The target was a bacterial HPt domain-containing protein.

Target sequence: MNLEELSSNLGLEKEDYLELLELLVGTGTQDINTLKEAVAANDADRAAKAAHSLKGATANLGLMDLSELARQAEMQAKQGTLQGIEEKIEALQAKLNEVATLAS

Starting nanobody, numbered sequentially along the chain like the target: EVQLVESGGGLVEAGGSLRLSCVASGLTNTIWIMAWFRQVPGQEREFVSHIFSLSGKTYYADSVKGRFTISRDNAKNAMYLQMNELKPDDTAVYYCAAVTLHSNPNSGEDAYAFWGQGTQVTVSS

Folding the sequences together gives this model.
């Protein structure tokens, strides 16, 4: 992950992009927690909505690997199949932790 | 969803001061930037000032720099515009606007996805 390339591709100064990343870490953590709770409750609609939120925010910040994972989780939840989604959630958490390291 | 409500507009004599308020509600934790714009009927909307939610970094249009001060109270989800040394040219409807994480940052002014209804400021000579 290259902060200079990411910020430049969005036409943002590095400092402004880092503020966006900090905001994403906070809201992304909430989305992942919501996703975990929804899966535990077998609530596919709520899971899809949480994944959709994460997909949109990460795409807007150019974090395309993270966004693709969120899209996969969203699509799986929309199909009503939550089997195996915990592995995708774990991968999402790991990627968000990498982002958190860069924002710190 | 973010909702924005402005207040504090009114009539004031040239050289006077007013303080505008904008209160945000809804998904306020997604707000990256809050801003003030103004518009005279029949003219294009003009950027006035913005403030970043976390850093508090501010930016002002040249026409208001030194006279207007933007500030934010995150605990109240509120933004303020202190307008001093008001001029007749400052007469306009003032709008509060916000950019969130779910807005496209490359869209410039179009990134402001949420807007208030506006508050009238009238400066008499």
């Amino acid at each position: 992950m290259n902060l200079e390339e990411l910020s430049s591709n969005l036409g943002l100064e590095k400092e402004d992009y880092l503020e966006l990343l900090e905001l994403l870490v906070g809201t992304g953590t909430q989305d992942i927690n919501t996703l975990k709770e929804a899966v535990a409750a077998n609530d596919a609609d709520r899971a899809a909505k949480a994944a959709h939120s994460l997909k949109g925010a990460t795409a807007n910040l150019g974090l395309m690997d993270l966004s693709e994972l969120a899209r996969q989780a969203e699509m799986q939840a929309k199909q009503g199949t939550l089997q195996g989604i915990e592995e995708k959630i774990e991968a999402l958490q790991a990627k968000l932790n990498e982002v958190a390291t860069l924002a710190s | 969803e973010v909702q924005l409500v402005e207040s504090g507009g009114g009539l004031v004599e040239a050289g006077g001061s007013l303080r505008l308020s904008c209160v945000a509600s809804g998904l306020t934790n997604t707000i990256w930037i809050m801003a003030w714009f103004r518009q005279v009927p029949g003219q294009e909307r003009e950027f006035v000032s913005h403030i970043f939610s976390l850093s508090g970094k501010t930016y002002y249009a040249d026409s208001v720099k030194g006279r207007f001060t933007i500030s934010r109270d995150n605990a109240k989800n509120a933004m303020y515009l202190q307008m001093n040394e008001l001029k007749p040219d400052d007469t306009a409807v003032y709008y509060c606007a916000a950019v969130t994480l779910h807005s496209n940052p490359n869209s410039g002014e179009d990134a402001y996805a949420f807007w208030g209804q506006g508050t009238q400021v009238t400066v008499s000579s």

Nothing was measured in the laboratory: all structures and outcomes were computed predictions.

## Variant 1: position 53

The p.Ser53Asn variant was predicted to bind far less strongly than the starting design. In CDR2, binder Ser53 had hydrogen-bonded through its backbone to target Glu19; with asparagine, no reliable complex emerged. Asparagine could make the same backbone bond, so the contacts left the loss unexplained.

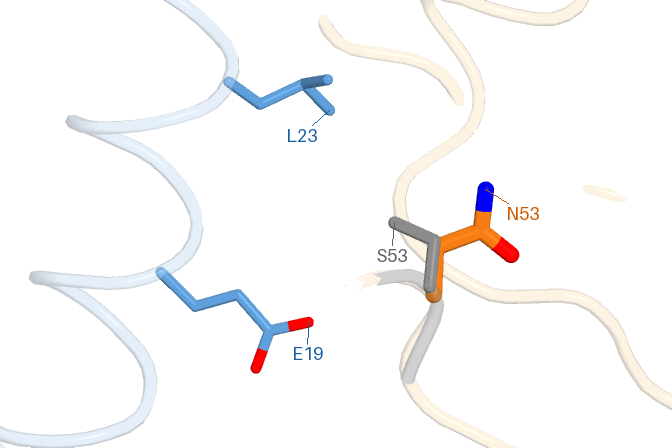
The p.Ser53Asn edit, with the old side chain gray, the new one orange, and target Glu19 and Leu23 blue. Dashes in these pictures mark polar contacts in a single prediction; the discussion ignores those that don't recur across predictions.

## Variant 2: position 55

The model estimated that p.Ser55Gly greatly diminished binding. Binder Ser55, in CDR2, had hydrogen-bonded to target Glu19 through both backbone and side chain, whereas the variant could not be placed with confidence. Having no side chain, glycine may have left the loop too flexible.

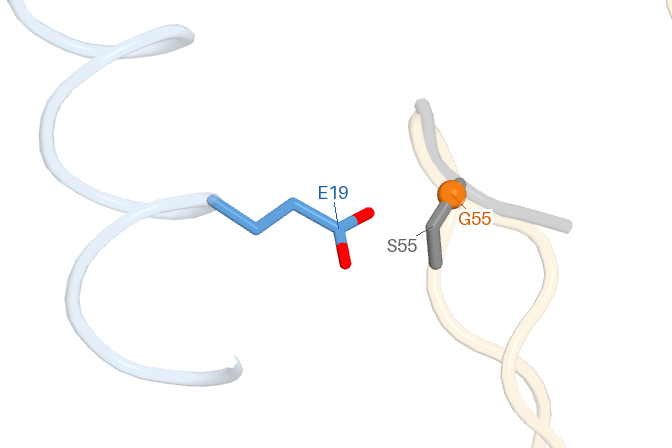
The p.Ser55Gly edit beside target Glu19.

## Variant 3: position 29

In this binder, p.Asn29Ser sharply reduced predicted binding. Asn29 of CDR1 had hydrogen-bonded to target Gln30, and the variant's placement was uncertain. Serine also forms hydrogen bonds, but was perhaps too short to reach this partner.

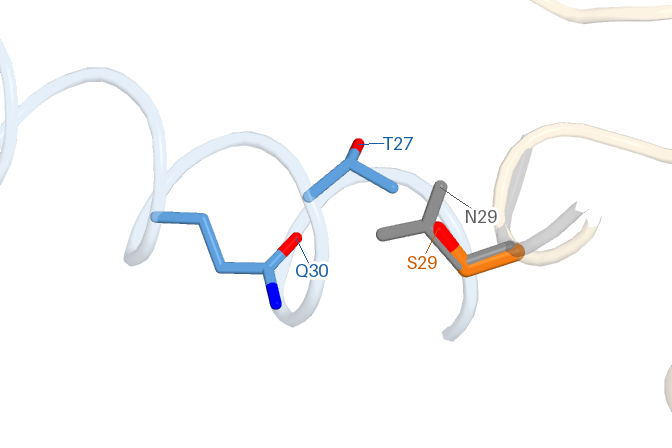
The p.Asn29Ser variant laid onto the earlier design's pose, near target Thr27 and Gln30.

## Variant 4: positions 53, 102 and 105

The p.Ser53Thr/p.His102Tyr/p.Pro105Leu variant was expected to bind about as strongly as the current lead, still the starting design, and was not adopted. In CDR2, Thr53 made no persistent contact, and the backbone bonds from positions 53 and 54 to target Glu19 disappeared. In CDR3, Tyr102 preserved histidine's hydrogen bonding to the target's Ser53 and its contact with Ala57, added Gly56, and lost a backbone bond to Asn60. Binder Leu105 lay against target Leu20, whereas proline had met Leu10. Gains and losses may have cancelled.

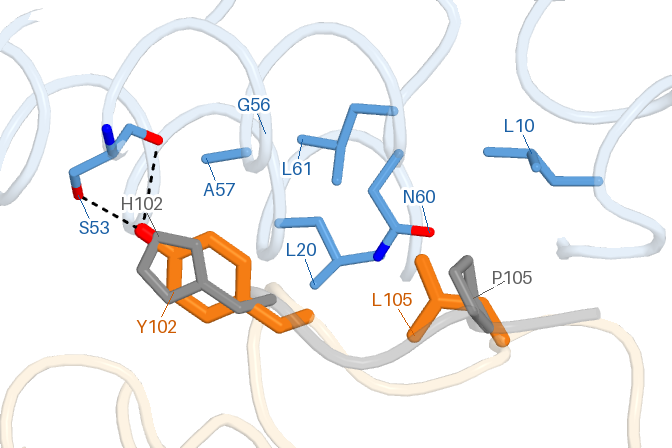
The p.His102Tyr and p.Pro105Leu edits among target Leu10, Leu20, Ser53, Gly56, Ala57 and Asn60.

## Variant 5: position 57

By the model's estimate, p.Lys57Ser weakened binding severely. Lys57 of CDR2 had formed a salt bridge with target Asp16; the serine variant found no dependable binding position. A short, neutral side chain probably offered little across the gap that lysine had spanned.

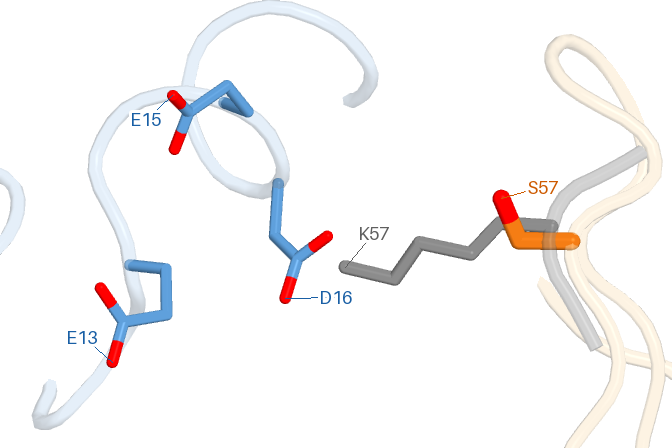
The p.Lys57Ser edit near target Glu13, Glu15 and Asp16.

## Variant 6: positions 52, 54 and 55

In this nanobody, p.Phe52Arg/p.Leu54Ile/p.Ser55His boosted predicted binding, and these CDR2 edits entered the current lead. Binder Phe52 had merely rested against target Asp16 and Glu19, whereas arginine formed salt bridges with them. Binder Ile54 kept leucine's packing against target Glu19, Glu22 and Leu23, without the backbone bond to Glu19. His55 exchanged serine's bonding to Glu19 for a hydrogen bond to Glu22.

Elsewhere in the binder, Trp32 gained a hydrogen bond to target Glu19 and left Leu12, which Pro105 now touched. Leu101 reached target Ala57, Lys57 gave up Asp16, and Asn106 stopped packing against Leu10. A positive charge facing an acidic helix was a plausible source of the gain, but no edit was tested alone.

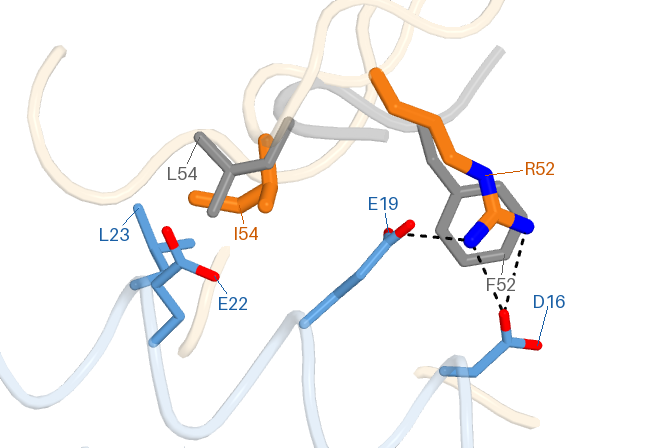
The p.Phe52Arg and p.Leu54Ile edits against target Asp16, Glu19, Glu22 and Leu23.

## Variant 7: position 102

The p.His102Tyr variant was predicted to bind about as strongly as the current lead, which kept histidine. Binder His102 had by now only leaned on target Ala57. Tyrosine retained that contact, touched Gly56 and hydrogen-bonded to the target's Ser53. Either ring apparently suited this patch of small residues, and extra contacts brought no evident advantage.

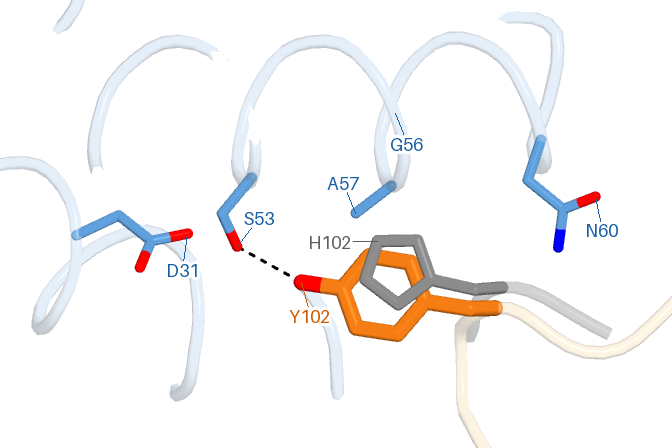
The p.His102Tyr edit near target Ser53, Gly56, Ala57 and Asn60.

## Variant 8: positions 54, 101 and 106

The model estimated that p.Ile54Gln/p.Leu101Ala/p.Asn106His greatly diminished binding, and it gave no trustworthy complex. Leu101 of CDR3 had nestled among target Leu23, Leu24, Thr27, Ala57 and Leu61, with a backbone bond to Asn60. Alanine would leave much of that largely nonpolar pocket empty. Glutamine also made binder position 54 polar beside target Leu23, while histidine replaced a CDR3 asparagine that had hydrogen-bonded to the backbone of target Leu10. Any of these edits could have contributed.

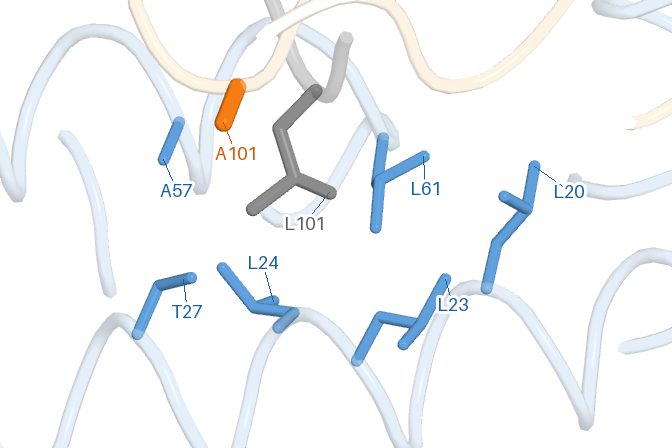
The p.Leu101Ala edit amid target Leu23, Leu24, Thr27, Ala57 and Leu61.

## Variant 9: positions 32, 53 and 57

Here, p.Trp32Leu/p.Ser53Val/p.Lys57Asn cut predicted binding sharply, leaving the nanobody's placement unresolved. Trp32 of CDR1 had covered target Asp16 and Leu20 and hydrogen-bonded to Glu19; leucine has neither its broad ring nor its NH donor. Binder Ser53 had only grazed target Leu23, while Lys57 had paired with target Glu15 in a salt bridge that asparagine could not form. Their separate effects remained unknown.

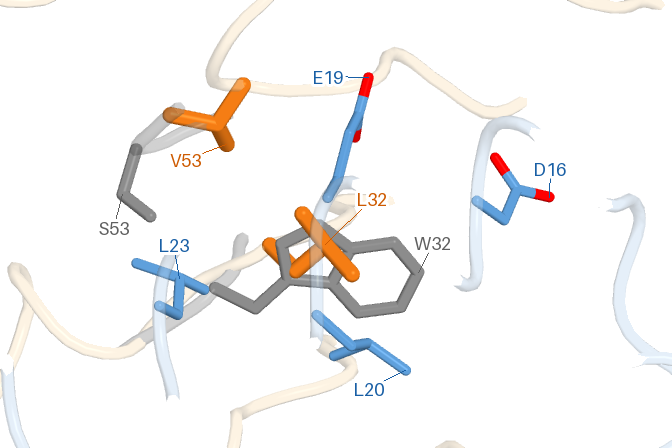
The p.Trp32Leu and p.Ser53Val edits near target Asp16, Glu19, Leu20 and Leu23.

## Variant 10: positions 54 and 101

The p.Ile54Val/p.Leu101Glu variant was expected to bind far less strongly than the current lead, and no convincing arrangement emerged. Valine shortened the binder side chain that had lain along target Glu19, Glu22 and Leu23. Glutamate introduced a charge where binder Leu101 had met target Leu23, Leu24 and Leu61. Burying that charge seemed the likelier penalty, although it was not isolated.

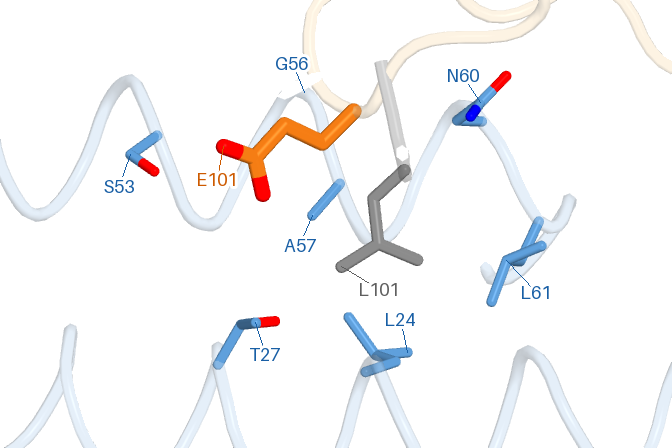
The p.Leu101Glu edit near target Leu24, Thr27, Ala57, Asn60 and Leu61.

## Variant 11: positions 52, 101 and 103

The model indicated that p.Arg52His/p.Leu101Met/p.Ser103Thr weakened binding greatly, and could not position the variant reliably. Shorter and mostly uncharged, histidine was unlikely to sustain binder Arg52's salt bridges with target Asp16 and Glu19. Methionine kept position 101 nonpolar but made it more flexible. Threonine added a branch to CDR3 where Ser103 had made a backbone bond to target Asn60. The loss could not be assigned to one edit.

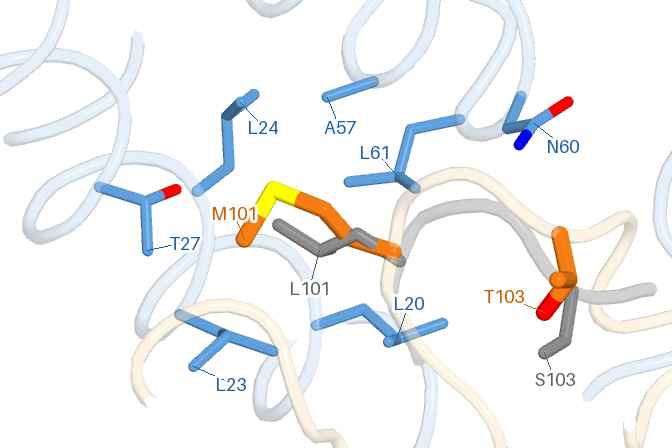
The p.Leu101Met and p.Ser103Thr edits near target Leu23, Leu24, Ala57, Asn60 and Leu61.

## Variant 12: positions 32 and 53

In this binder, p.Trp32Lys/p.Ser53Val strongly reduced predicted binding and left the complex poorly defined. Lysine might have complemented target Asp16 and Glu19, but lacked the flat surface that binder Trp32 had laid against Leu20. As in variant 9, valine also replaced the binder's marginally engaged Ser53, so the tryptophan's importance remained an inference.

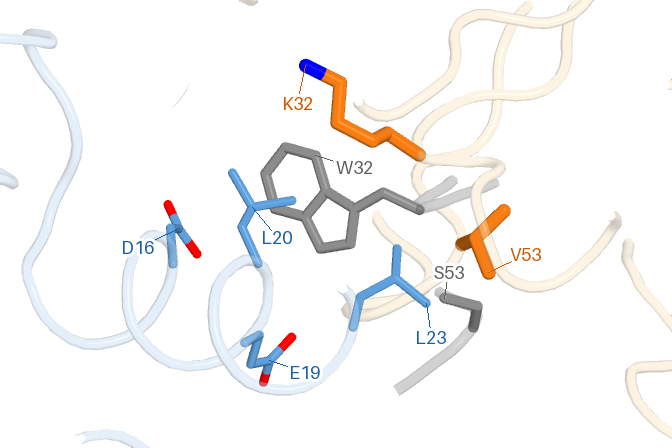
The p.Trp32Lys and p.Ser53Val edits beside target Asp16, Glu19, Leu20 and Leu23.

## Variant 13: positions 54 and 57

The p.Ile54Phe/p.Lys57Asn variant was predicted to bind much less strongly than the current lead. Binder Phe54 touched the same target residues as isoleucine: Glu19, Glu22 and Leu23. Asn57 lost lysine's salt bridge with target Glu15 and found no lasting partner, and His55 lost its bond to Glu22. New contacts from binder His102 to the backbone of target Ser53, and from Asn106 to Leu10, did not compensate. The bulkier ring, the shorter residue at 57, or both may have been responsible.

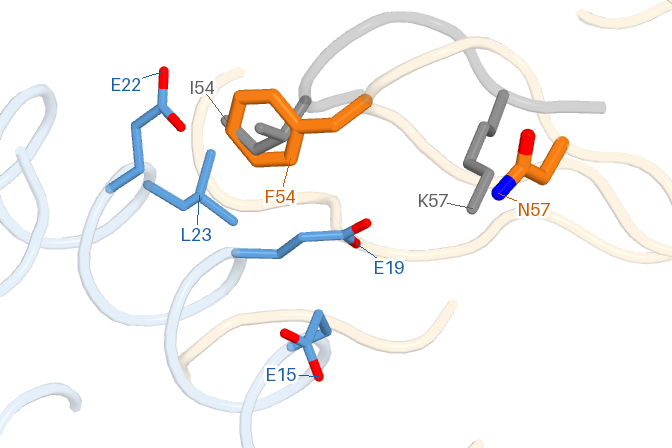
The p.Ile54Phe and p.Lys57Asn edits near target Glu15, Glu19, Glu22 and Leu23.

## Variant 14: positions 57 and 101

The model estimated that p.Lys57Tyr/p.Leu101Ile boosted binding, and both edits joined the current lead. Binder Tyr57 gave up the salt bridge with target Glu15 and only brushed Glu19. Ile101 retained packing with target Leu23, Leu24, Ala57 and Leu61 and the backbone bond to Asn60, but no longer met Thr27. Binder His102 gained a bond to the backbone of target Ser53, while Asn29 lost contact with Thr27 and His55 its bond to Glu22.

These contacts did not readily explain the gain, though isoleucine may have fitted the pocket better. A positive charge at 57 was evidently dispensable in this setting.

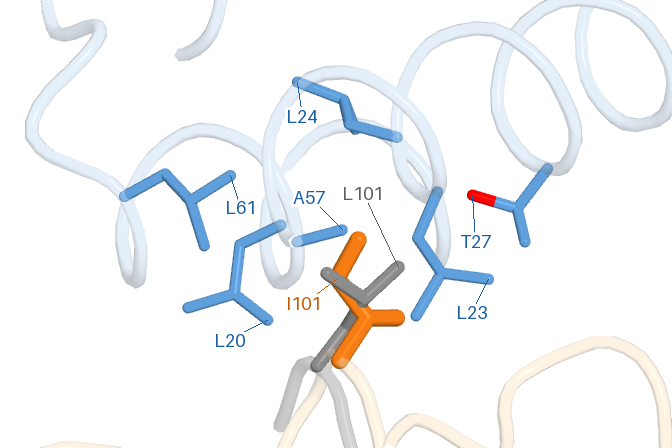
The p.Leu101Ile edit among target Leu23, Leu24, Thr27, Ala57 and Leu61.

## Variant 15: positions 57, 101 and 105

In this nanobody, p.Tyr57Asp/p.Ile101Trp/p.Pro105Gln lowered predicted binding steeply, with no credible complex. Aspartate brought negative charge near target Glu19, and tryptophan may have overfilled the pocket occupied by binder Ile101. Glutamine placed a polar group where binder Pro105 had touched target Leu12 and Leu20. Each was a plausible liability, but none was tested separately.

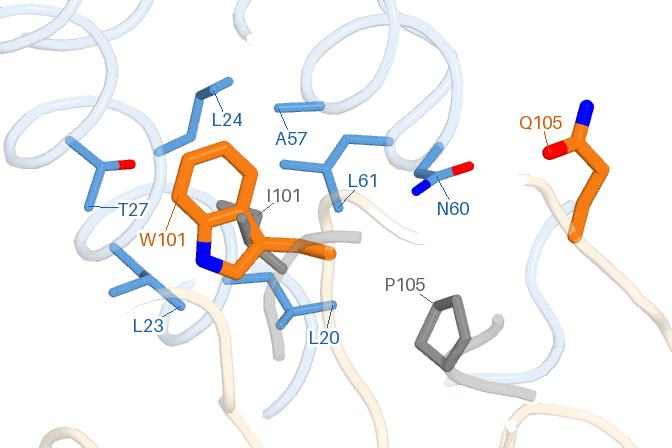
The p.Ile101Trp and p.Pro105Gln edits near target Leu20, Leu23, Leu24, Ala57 and Leu61.

## Variant 16: position 105

The p.Pro105Leu variant was predicted to bind more strongly than the current lead, and replaced it. Binder Leu105 met target Leu12 and Leu20, just as proline had. With the partners unchanged, fuller nonpolar packing or a freer CDR3 backbone could only be inferred as the cause. The same edit had accompanied no net gain in variant 4, so its value may have depended on context.

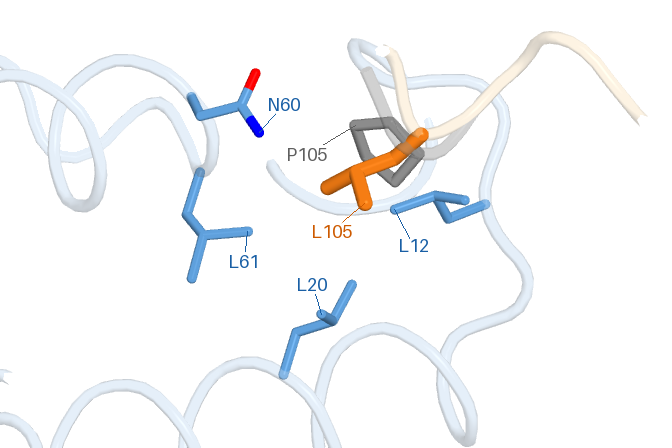
The p.Pro105Leu edit near target Leu12, Leu20, Asn60 and Leu61.

## What the predictions favored

The best design carried p.Phe52Arg/p.Leu54Ile/p.Ser55His/p.Lys57Tyr/p.Leu101Ile/p.Pro105Leu. Its interface was modelled with confidence, and its predicted binding far exceeded that of the starting nanobody.

Final sequence: EVQLVESGGGLVEAGGSLRLSCVASGLTNTIWIMAWFRQVPGQEREFVSHIRSIHGYTYYADSVKGRFTISRDNAKNAMYLQMNELKPDDTAVYYCAAVTIHSNLNSGEDAYAFWGQGTQVTVSS

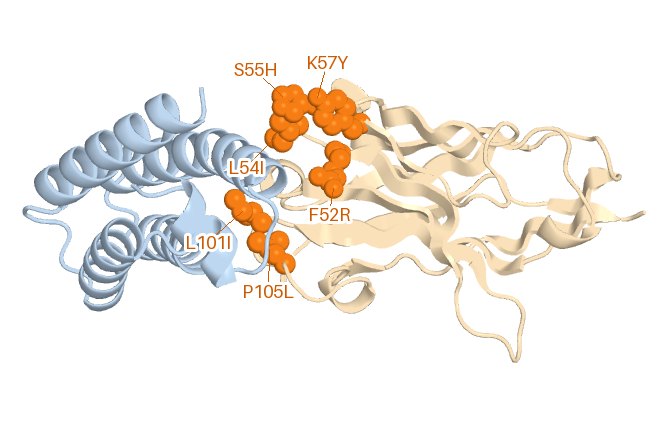
The final complex, with the target pale blue, the binder pale orange, and side chains that differ from the start as orange spheres.

Against the target's acidic Asp16, Glu19 and Glu22, the predictions favored a binder with Arg52 for salt bridges, Trp32 for hydrogen bonding and broad packing that extended to Leu20 and Leu23, and aliphatic Ile54 with His55 alongside. Against the nonpolar surface, they favored medium-sized branched side chains: binder Ile101 among target Leu23, Leu24, Ala57 and Leu61, and Leu105 against Leu12 and Leu20. Binder Asn29 bonded to target Gln30, and the backbone at 101 and 103 to Asn60. Position 102 accepted histidine or tyrosine.

As single edits to the starting binder, serine at 29 or 57, asparagine at 53 and glycine at 55 were disfavored. With less certainty, because the edits came in combinations, the predictions also argued against replacing Trp32 or Arg52, placing aspartate at 57 or a polar residue at 54 or 105, and making position 101 tiny, charged or very bulky.